# Mutating a minibinder against a phage tail assembly chaperone

Target, a phage tail assembly chaperone or possibly one domain of it: MNLNELRAAGGFIESALVRKEITWTRVPAGRKKAVSDTFQVFVRRNSFGAVERLFSAEGDQQSRNARYLAECIRLGETGEESLTYEQAYDLDPALGFLLLQAVGEVNRVEDAEKN

Starting minibinder, 87 residues: QTTEGREEFDAGLSIDTARKAARLAARALLAEERGVLFFLISDDDFRLVSEKEFEEDDDFNSATFVYRAKSGGLLVVRARYLRREDQ

Co-folded model of the target and the binder:
Amino acid sequence: MNLNELRAAGGFIESALVRKEITWTRVPAGRKKAVSDTFQVFVRRNSFGAVERLFSAEGDQQSRNARYLAECIRLGETGEESLTYEQAYDLDPALGFLLLQAVGEVNRVEDAEKN
Amino acid sequence: QTTEGREEFDAGLSIDTARKAARLAARALLAEERGVLFFLISDDDFRLVSEKEFEEDDDFNSATFVYRAKSGGLLVVRARYLRREDQ
Repeated sequence: MNLNELRAAGGFIESALVRKEITWTRVPAGRKKAVSDTFQVFVRRNSFGAVERLFSAEGDQQSRNARYLAECIRLGETGEESLTYEQAYDLDPALGFLLLQAVGEVNRVEDAEKN
Repeated sequence: QTTEGREEFDAGLSIDTARKAARLAARALLAEERGVLFFLISDDDFRLVSEKEFEEDDDFNSATFVYRAKSGGLLVVRARYLRREDQ
């Protein structure tokens, strides 16, 4: 196995973002009627170094889920905008969970069988 | 039993929406508890053991969902949702 063979086999994570659709339903403060929005977000694939950085954080002061979202979620028409950690931490809870699901779907390692 | 995660939020239009959101919330709580990424928690790592709905007021219901983690701890999620007006 050499580098060219490894690259051809998909050994390196592609930088292309994956588009995911989100439907977020909530009741705005002071309202009695739900609002539902369907929109696109972009998800960055995790590389080995990106995952390692998520776990090399300076102790337990940060939400690991919020760090994960800040690392992986992209907004804007072409995925040009990212969340800061603080923005991810301050997300509406239901929206945050939907985004985590989207990130998980893109970055899920299929452990189909231990054959 | 030694571990308890708690989350409360508005889940939108129905009990079905609340159930879906609560499961995601429970998974996120367990991931934080274990110190792992969200996708490393599977559906087999926790199970629903209690679901109780109640009316909060004229417009809203709440449901409390209790999950037991395979590791033995409890995850408690409370979701608020609109009671249907059009019925």

The target site includes a largely nonpolar helical stretch from Pro93 to Gly104 and a hydrophobic group formed by Val51, Leu54, Phe55 and Tyr68. Target Ser63, Arg64 and Asn65 offer polar partners, while the strand and loop from Thr25 to Ala34 mix small side chains with basic ones.

All structures and binding changes here are computational predictions, and none is confirmed by measurement. The starting design, which cannot be placed reliably on the target, is the first parent. Each variant is made from the current parent and compared with it.

## 1. Leucine at position 21

Mutation: p.Ala21Leu | predicted binding call: greatly improved relative to the parent.

The binder now takes a defined position, with Leu21 in its first helix resting against target Leu98. Leucine probably supplies a hydrophobic anchor beyond alanine's reach, although there are no reliable earlier contacts to compare. This variant becomes the parent.

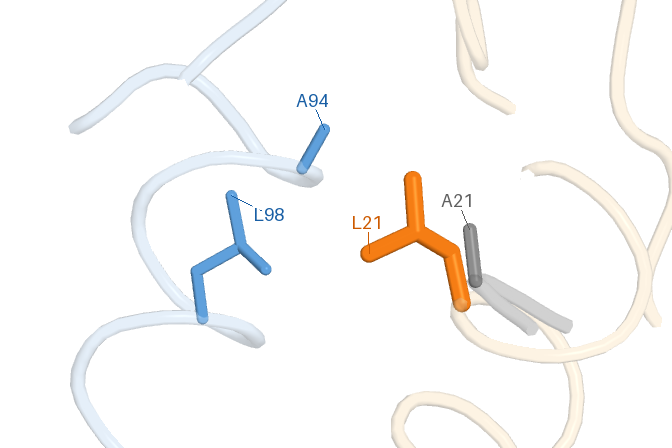
The p.Ala21Leu site, with the old side chain in gray, the new one in orange, and target Ala94 and Leu98 in blue. Dashes in these pictures mark polar contacts in a single prediction; the text follows the consensus of the predictions, so the two can differ.

## 2. Tyrosine at position 21

With p.Leu21Tyr, the modelled binder appears to bind the target less tightly.

Tyrosine keeps leucine's contact with target Leu98 and also reaches Ala94. Touching more residues need not mean a better fit: a rigid ring with a polar tip may suit this aliphatic patch less well. Leu21 stays.

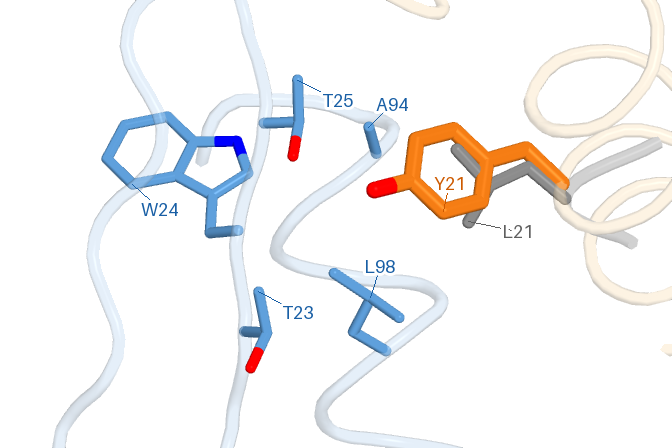
The p.Leu21Tyr site with target Trp24, Ala94 and Leu98.

## 3. Aromatic rings at positions 21 and 38

Put simply, p.Leu21Phe with p.Phe38Trp is predicted to make this binder stick much less tightly.

In the parent, Leu21 meets target Leu98, and the binder's loop residue Phe38 lies against target Tyr68 and Leu100. The variant has no dependable placement. Both side chains grow, so crowding is plausible, but neither mutation can be singled out. Both are dropped.

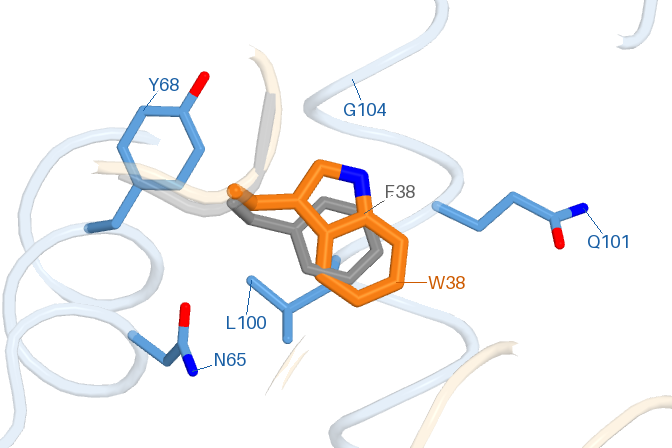
The p.Phe38Trp site with target Tyr68, Leu100 and Gln101.

## 4. Tyrosine and proline at positions 38 and 39

Mutations: p.Phe38Tyr and p.Phe39Pro | predicted binding call: improved relative to the parent.

Tyr38 keeps the ring contacts with target Tyr68 and Leu100 and adds Gln101 and Gly104. Where Phe39 meets only target Tyr68, Pro39 also reaches target Gly104 and Asn107. Binder Leu37 gains contact with target Arg64 as well. The loop seems to seat more fully, perhaps because residue 39 is smaller, but the gain belongs to the pair. Both mutations enter the parent.

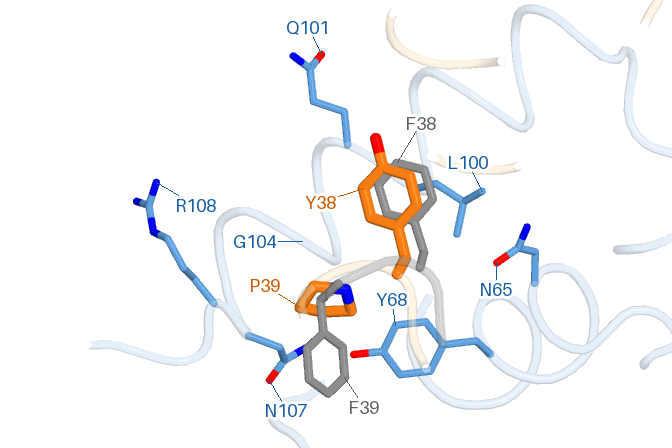
The p.Phe38Tyr and p.Phe39Pro sites with target Tyr68, Leu100, Gly104 and Asn107.

## 5. Valine at position 37

With p.Leu37Val, the binder is expected to bind about as tightly as the parent.

Leu37 extends from the binder loop to target Val51, Leu54, Phe55, Arg64 and Tyr68, while the shorter valine reaches only Tyr68. The contacts do not explain why this loss costs so little, though remaining hydrophobic may be enough. The parent keeps Leu37.

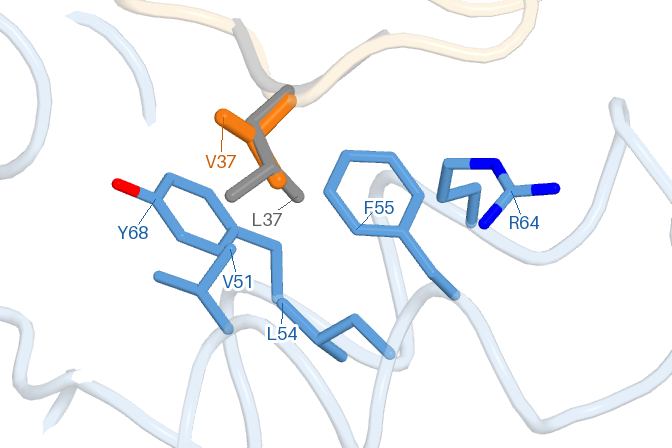
The p.Leu37Val site with target Val51, Leu54, Phe55, Arg64 and Tyr68.

## 6. Asparagine at position 7

Put simply, p.Glu7Asn leaves the modelled binder sticking much as before.

Either side chain, in the binder's first strand, leans on target Phe97, suggesting that this contact needs no negative charge. Binder Leu24 also picks up target Leu98, without evident benefit. Glu7 is retained.

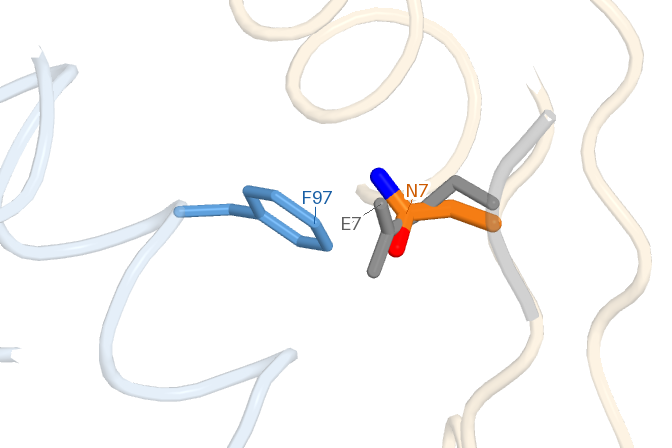
The p.Glu7Asn site beside target Phe97.

## 7. Threonine at position 42

Mutation: p.Ser42Thr | predicted binding call: essentially unchanged relative to the parent.

Neither residue at this binder loop position makes lasting contact with the target, so the added methyl group presumably has nothing to engage. Ser42 stays.

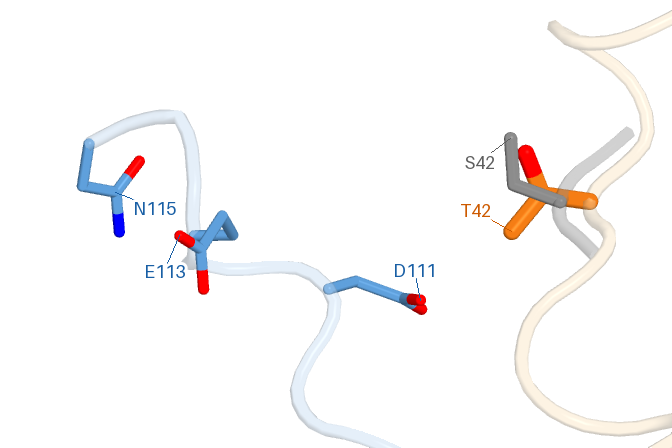
The p.Ser42Thr site with target Asp111, Glu113 and Asn115.

## 8. Phenylalanine and glycine at positions 38 and 39

With p.Tyr38Phe and p.Pro39Gly, the modelled binder appears to bind about as tightly.

Phe38 holds target Tyr68, Leu100 and Gln101 but loses Gly104. Gly39 exchanges proline's contacts for a backbone hydrogen bond to target Arg108. Neither the tyrosine hydroxyl nor the proline ring seems essential. Removing the bulky Phe39 may therefore be what helps in variant 4, although the new bond could be compensating here. The parent keeps Tyr38 and Pro39.

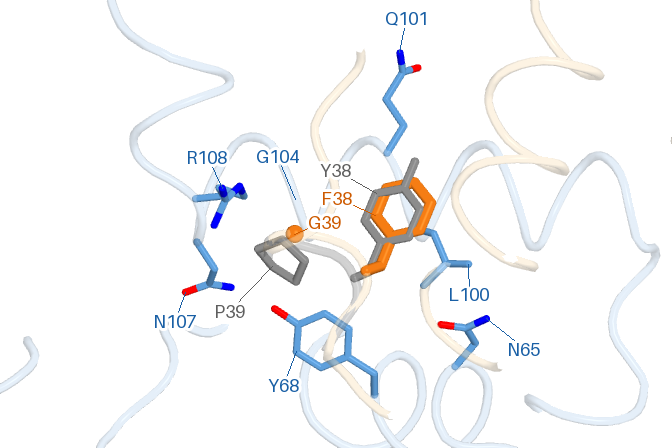
The p.Tyr38Phe and p.Pro39Gly sites with target Tyr68, Leu100, Gln101 and Arg108.

## 9. Aspartate at position 13

Put simply, p.Leu13Asp is predicted to make this binder stick more tightly.

Leu13, in a binder loop, only grazes target Thr25 and Ala34. Asp13 settles against target Ala34, and binder Leu24 gains target Leu98. That second contact also appears in variant 6 without benefit, so it is a doubtful explanation. An acid may suit the target loop bearing Arg31, Lys32 and Lys33, although Asp13 forms no salt bridge. This variant becomes the parent.

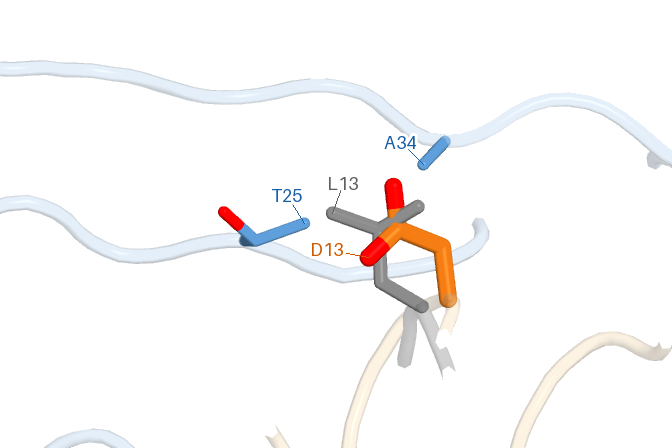
The p.Leu13Asp site with target Thr25 and Ala34.

## 10. Branched side chains at positions 35 and 38

Mutations: p.Gly35Ile and p.Tyr38Thr | predicted binding call: greatly weakened relative to the parent.

In the binder loop, Ile35 presses against target Phe55 and Arg64, which glycine only skims. Thr38 hydrogen-bonds to target Asn65 but gives up the ring's contacts with Tyr68, Leu100, Gln101 and Gly104. Binder Glu32 loses its hydrogen bond to target Ser63, while binder Leu37 and Pro39 part from target Arg64 and Asn107, respectively. Losing the ring, losing glycine's backbone freedom, or both could unseat the loop. Neither mutation is kept.

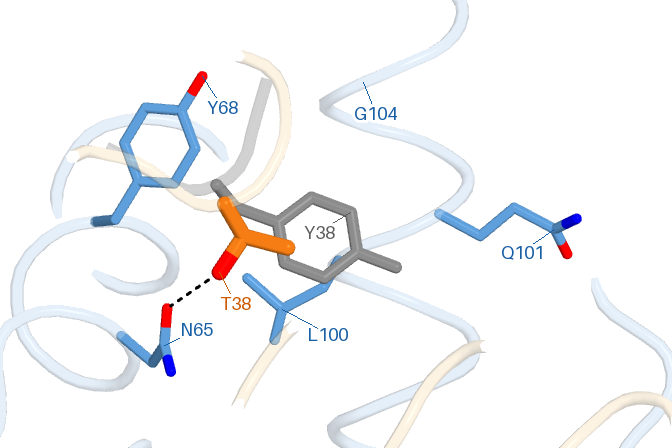
The p.Tyr38Thr site with target Asn65, Tyr68 and Leu100.

## 11. Phenylalanine at position 40

With p.Leu40Phe, the binder is expected to hold the target about as tightly.

Both side chains reach from the binder loop to target Val109. The ring finds no further partner, so leucine probably already covers the available hydrophobic surface. Leu40 remains.

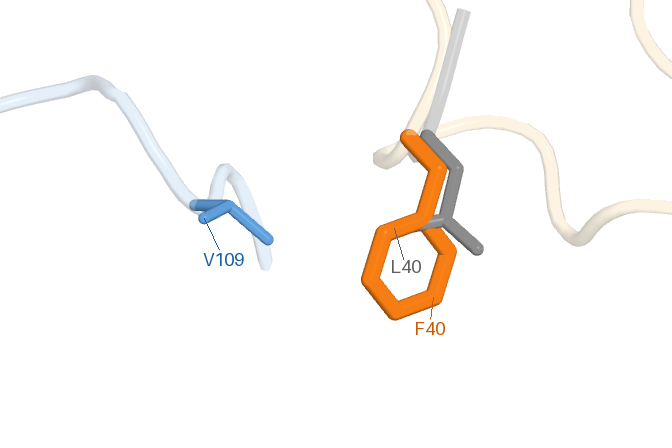
The p.Leu40Phe site beside target Val109.

## 12. Serine at position 16

Put simply, p.Asp16Ser leaves predicted binding about where it is.

This position in the binder's first helix has no persistent target partner as either aspartate or serine, which probably explains why removing the charge matters little. Asp16 stays.

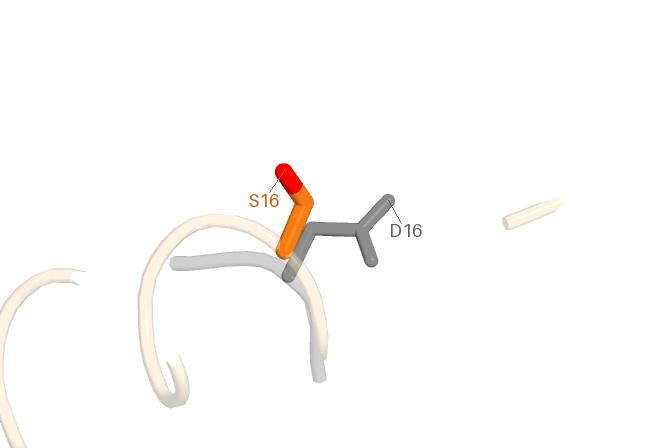
The p.Asp16Ser site, with no target residue near enough to draw.

## 13. Asparagine at position 32

Mutation: p.Glu32Asn | predicted binding call: essentially unchanged relative to the parent.

Glu32, in the binder's first helix, hydrogen-bonds to target Ser63 and Asn65 and to the backbone of Arg64 and Asn65, while also lying against those last two residues. The shorter Asn32 merely brushes target Asn65. The network may be worth little overall because polar groups must give up bonds to water to form it. The parent keeps Glu32.

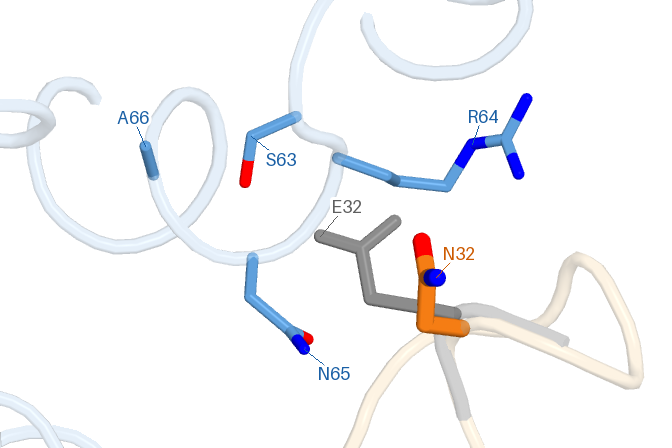
The p.Glu32Asn site with target Ser63, Arg64 and Asn65.

## 14. Lysine at position 32

With p.Glu32Lys, the modelled binder appears to bind about as tightly as the parent.

Lysine also loses glutamate's hydrogen bonds and makes only glancing contact with target Asn65. Tolerance of a charge reversal near target Arg64 strengthens the inference that this position contributes little. Glu32 again stays.

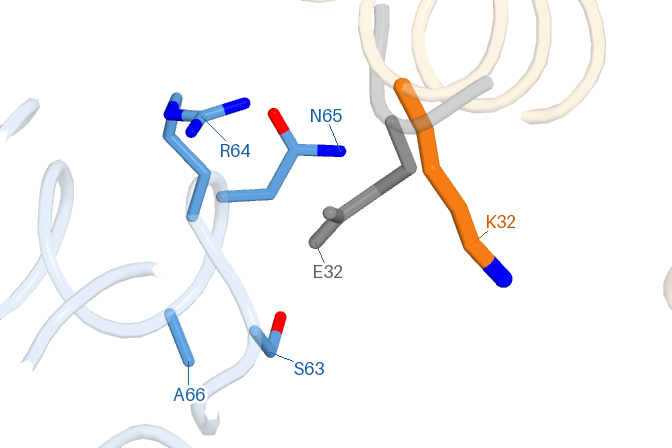
The p.Glu32Lys site with target Ser63, Arg64 and Asn65.

## 15. Tyrosine at position 60

Put simply, p.Phe60Tyr is computed to leave this binder sticking much as before.

Phe60, in the binder's third strand, rests on target Val27, whereas tyrosine only lightly meets target Val27 and Arg31. The looser contact has no clear cost, perhaps because this partly polar loop accommodates a hydroxyl. Phe60 is retained.

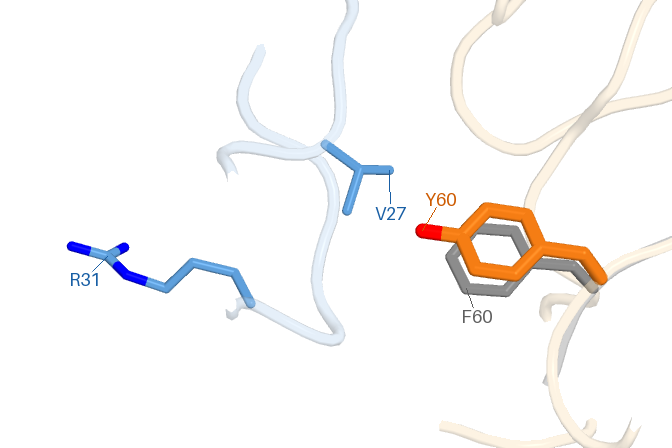
The p.Phe60Tyr site with target Val27 and Arg31.

## 16. Phenylalanine at position 28

Mutation: p.Ala28Phe | predicted binding call: greatly weakened relative to the parent.

Ala28, in the binder's first helix, sits against target Phe97 and makes a backbone hydrogen bond to target Asn65. Phenylalanine contacts target Asn65, Phe97 and Leu100, but that bond disappears.

The effects spread. Binder Leu21 loses target Ala94, which it touches in this parent, and binder Leu24 loses target Leu98. Binder Phe9 moves from target Pro93 to Ala94, while binder Asp10 gains contact with target Arg26 and a hydrogen bond to the backbone of target Val27. The ring probably acts as a wedge where the helix needs to lie close. Ala28 stays.

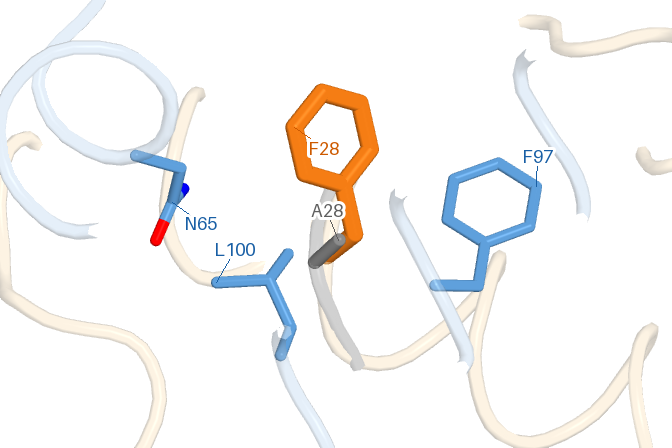
The p.Ala28Phe site with target Asn65, Phe97 and Leu100.

## 17. Shorter side chains at positions 7 and 59

With p.Glu7Asp and p.Asp59Ala, the binder is predicted to bind about as tightly.

Asp7 scarcely reaches target Phe97, on which glutamate rests. Ala59, in a binder loop, still touches target Lys32 but cannot form aspartate's salt bridge. Neither interaction seems critical, possibly because both lie near solvent. The parent is unchanged.

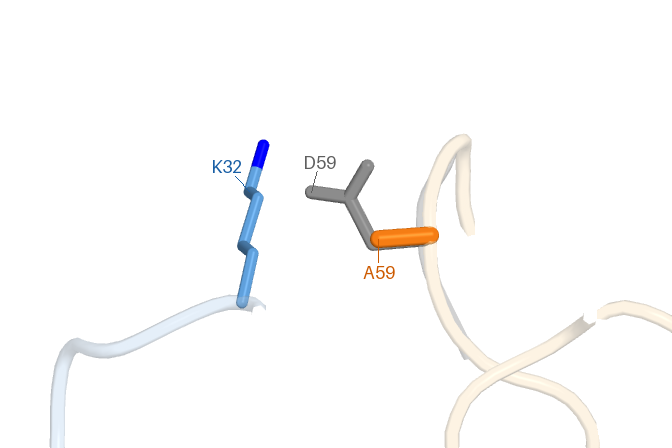
The p.Asp59Ala site beside target Lys32.

## 18. Alanine and aspartate at positions 32 and 37

Put simply, p.Glu32Ala with p.Leu37Asp is predicted to make this binder stick far less tightly.

Ala32 loses the hydrogen bonds and only grazes target Asn65. Asp37 keeps target Tyr68 and forms a salt bridge with Arg64, but abandons Val51, Leu54 and Phe55. Binder Gly35 adds a backbone hydrogen bond to target Arg64.

Since position 32 tolerates other replacements, Asp37 is the likelier cause, though it is not tested alone. Valine loses the same hydrophobic contacts harmlessly, which points to the cost of placing a charge beside a nonpolar patch. Both mutations are dropped.

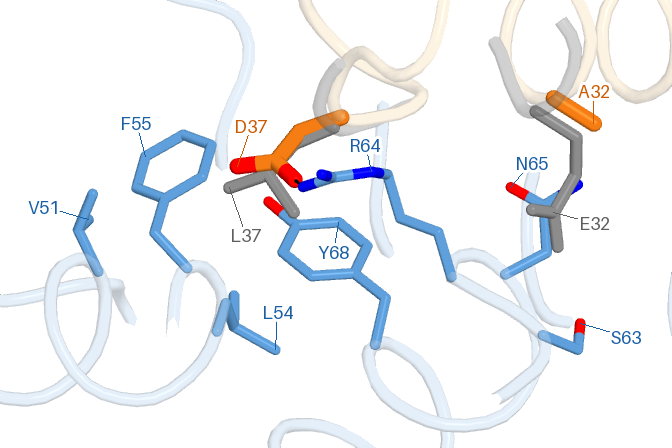
The p.Leu37Asp and p.Glu32Ala sites with target Val51, Leu54, Phe55, Arg64, Asn65 and Tyr68.

## 19. Methionine and arginine at positions 32 and 38

Mutations: p.Glu32Met and p.Tyr38Arg | predicted binding call: greatly weakened relative to the parent.

Met32 replaces the polar network with a faint touch on target Asn65. Arg38 contacts target Leu100 and Gln101 and hydrogen-bonds to the Leu100 backbone, but loses Tyr68 and Gly104. The binder shifts, breaking its Ala28 backbone bond to target Asn65 and its Leu37 contact with target Arg64. As in variant 10, loss of the aromatic ring is a plausible cause, but it is not isolated. Neither mutation is kept.

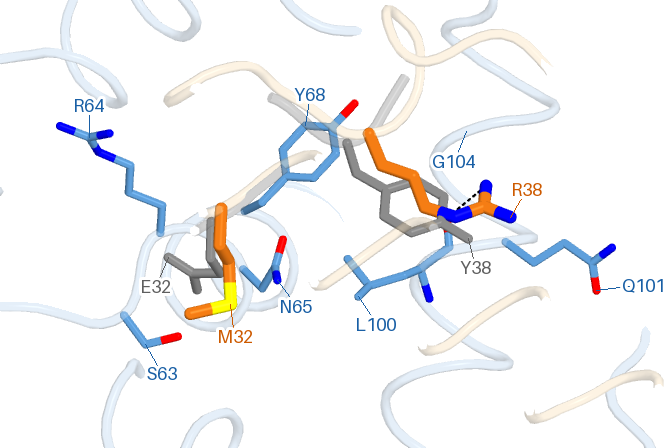
The p.Glu32Met and p.Tyr38Arg sites with target Asn65, Tyr68, Leu100 and Gln101.

## The resulting design and the target's preferences

The best design is variant 9, carrying p.Leu13Asp, p.Ala21Leu, p.Phe38Tyr and p.Phe39Pro. It has a confidently modelled interface and is predicted to bind far better than the start.

Final sequence: QTTEGREEFDAGDSIDTARKLARLAARALLAEERGVLYPLISDDDFRLVSEKEFEEDDDFNSATFVYRAKSGGLLVVRARYLRREDQ

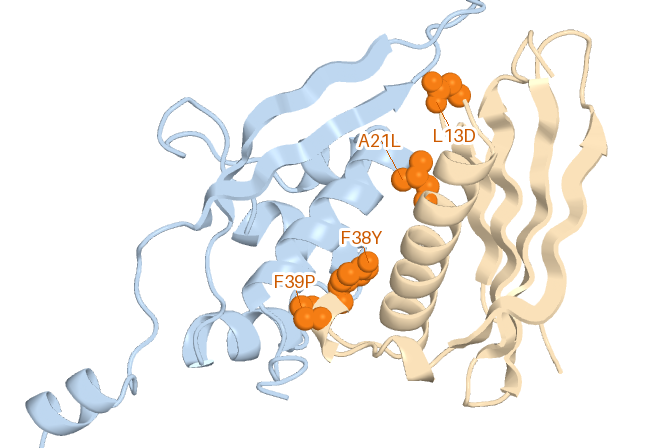
The final complex, with the target in pale blue, the binder in pale orange and the side chains that differ from the start as orange spheres.

The predictions favor a binder helix lying close against target Ala94, Phe97 and Leu98. Leucine suits binder position 21 better than alanine or tyrosine, and position 28 favors a small side chain. Binder Phe9, Leu24 and Ala25 complete this hydrophobic face but are untested.

In the following binder loop, the predictions favor an aliphatic residue at 37 and an aromatic ring at 38, against target Tyr68 and Leu100, with compact proline or glycine at 39. Near the target's basic loop, they prefer aspartate to leucine at binder position 13. Binder positions 7, 16, 32, 40, 42, 59 and 60 appear more permissive, even where hydrogen bonds or a salt bridge are lost.

The clearest thing to avoid is bulk at binder position 28. Paired mutations also argue, less directly, against a charge at 37, a nonaromatic residue at 38, and enlarging 21 and 38 together. In these predictions, new polar bonds do not rescue a badly disturbed hydrophobic fit.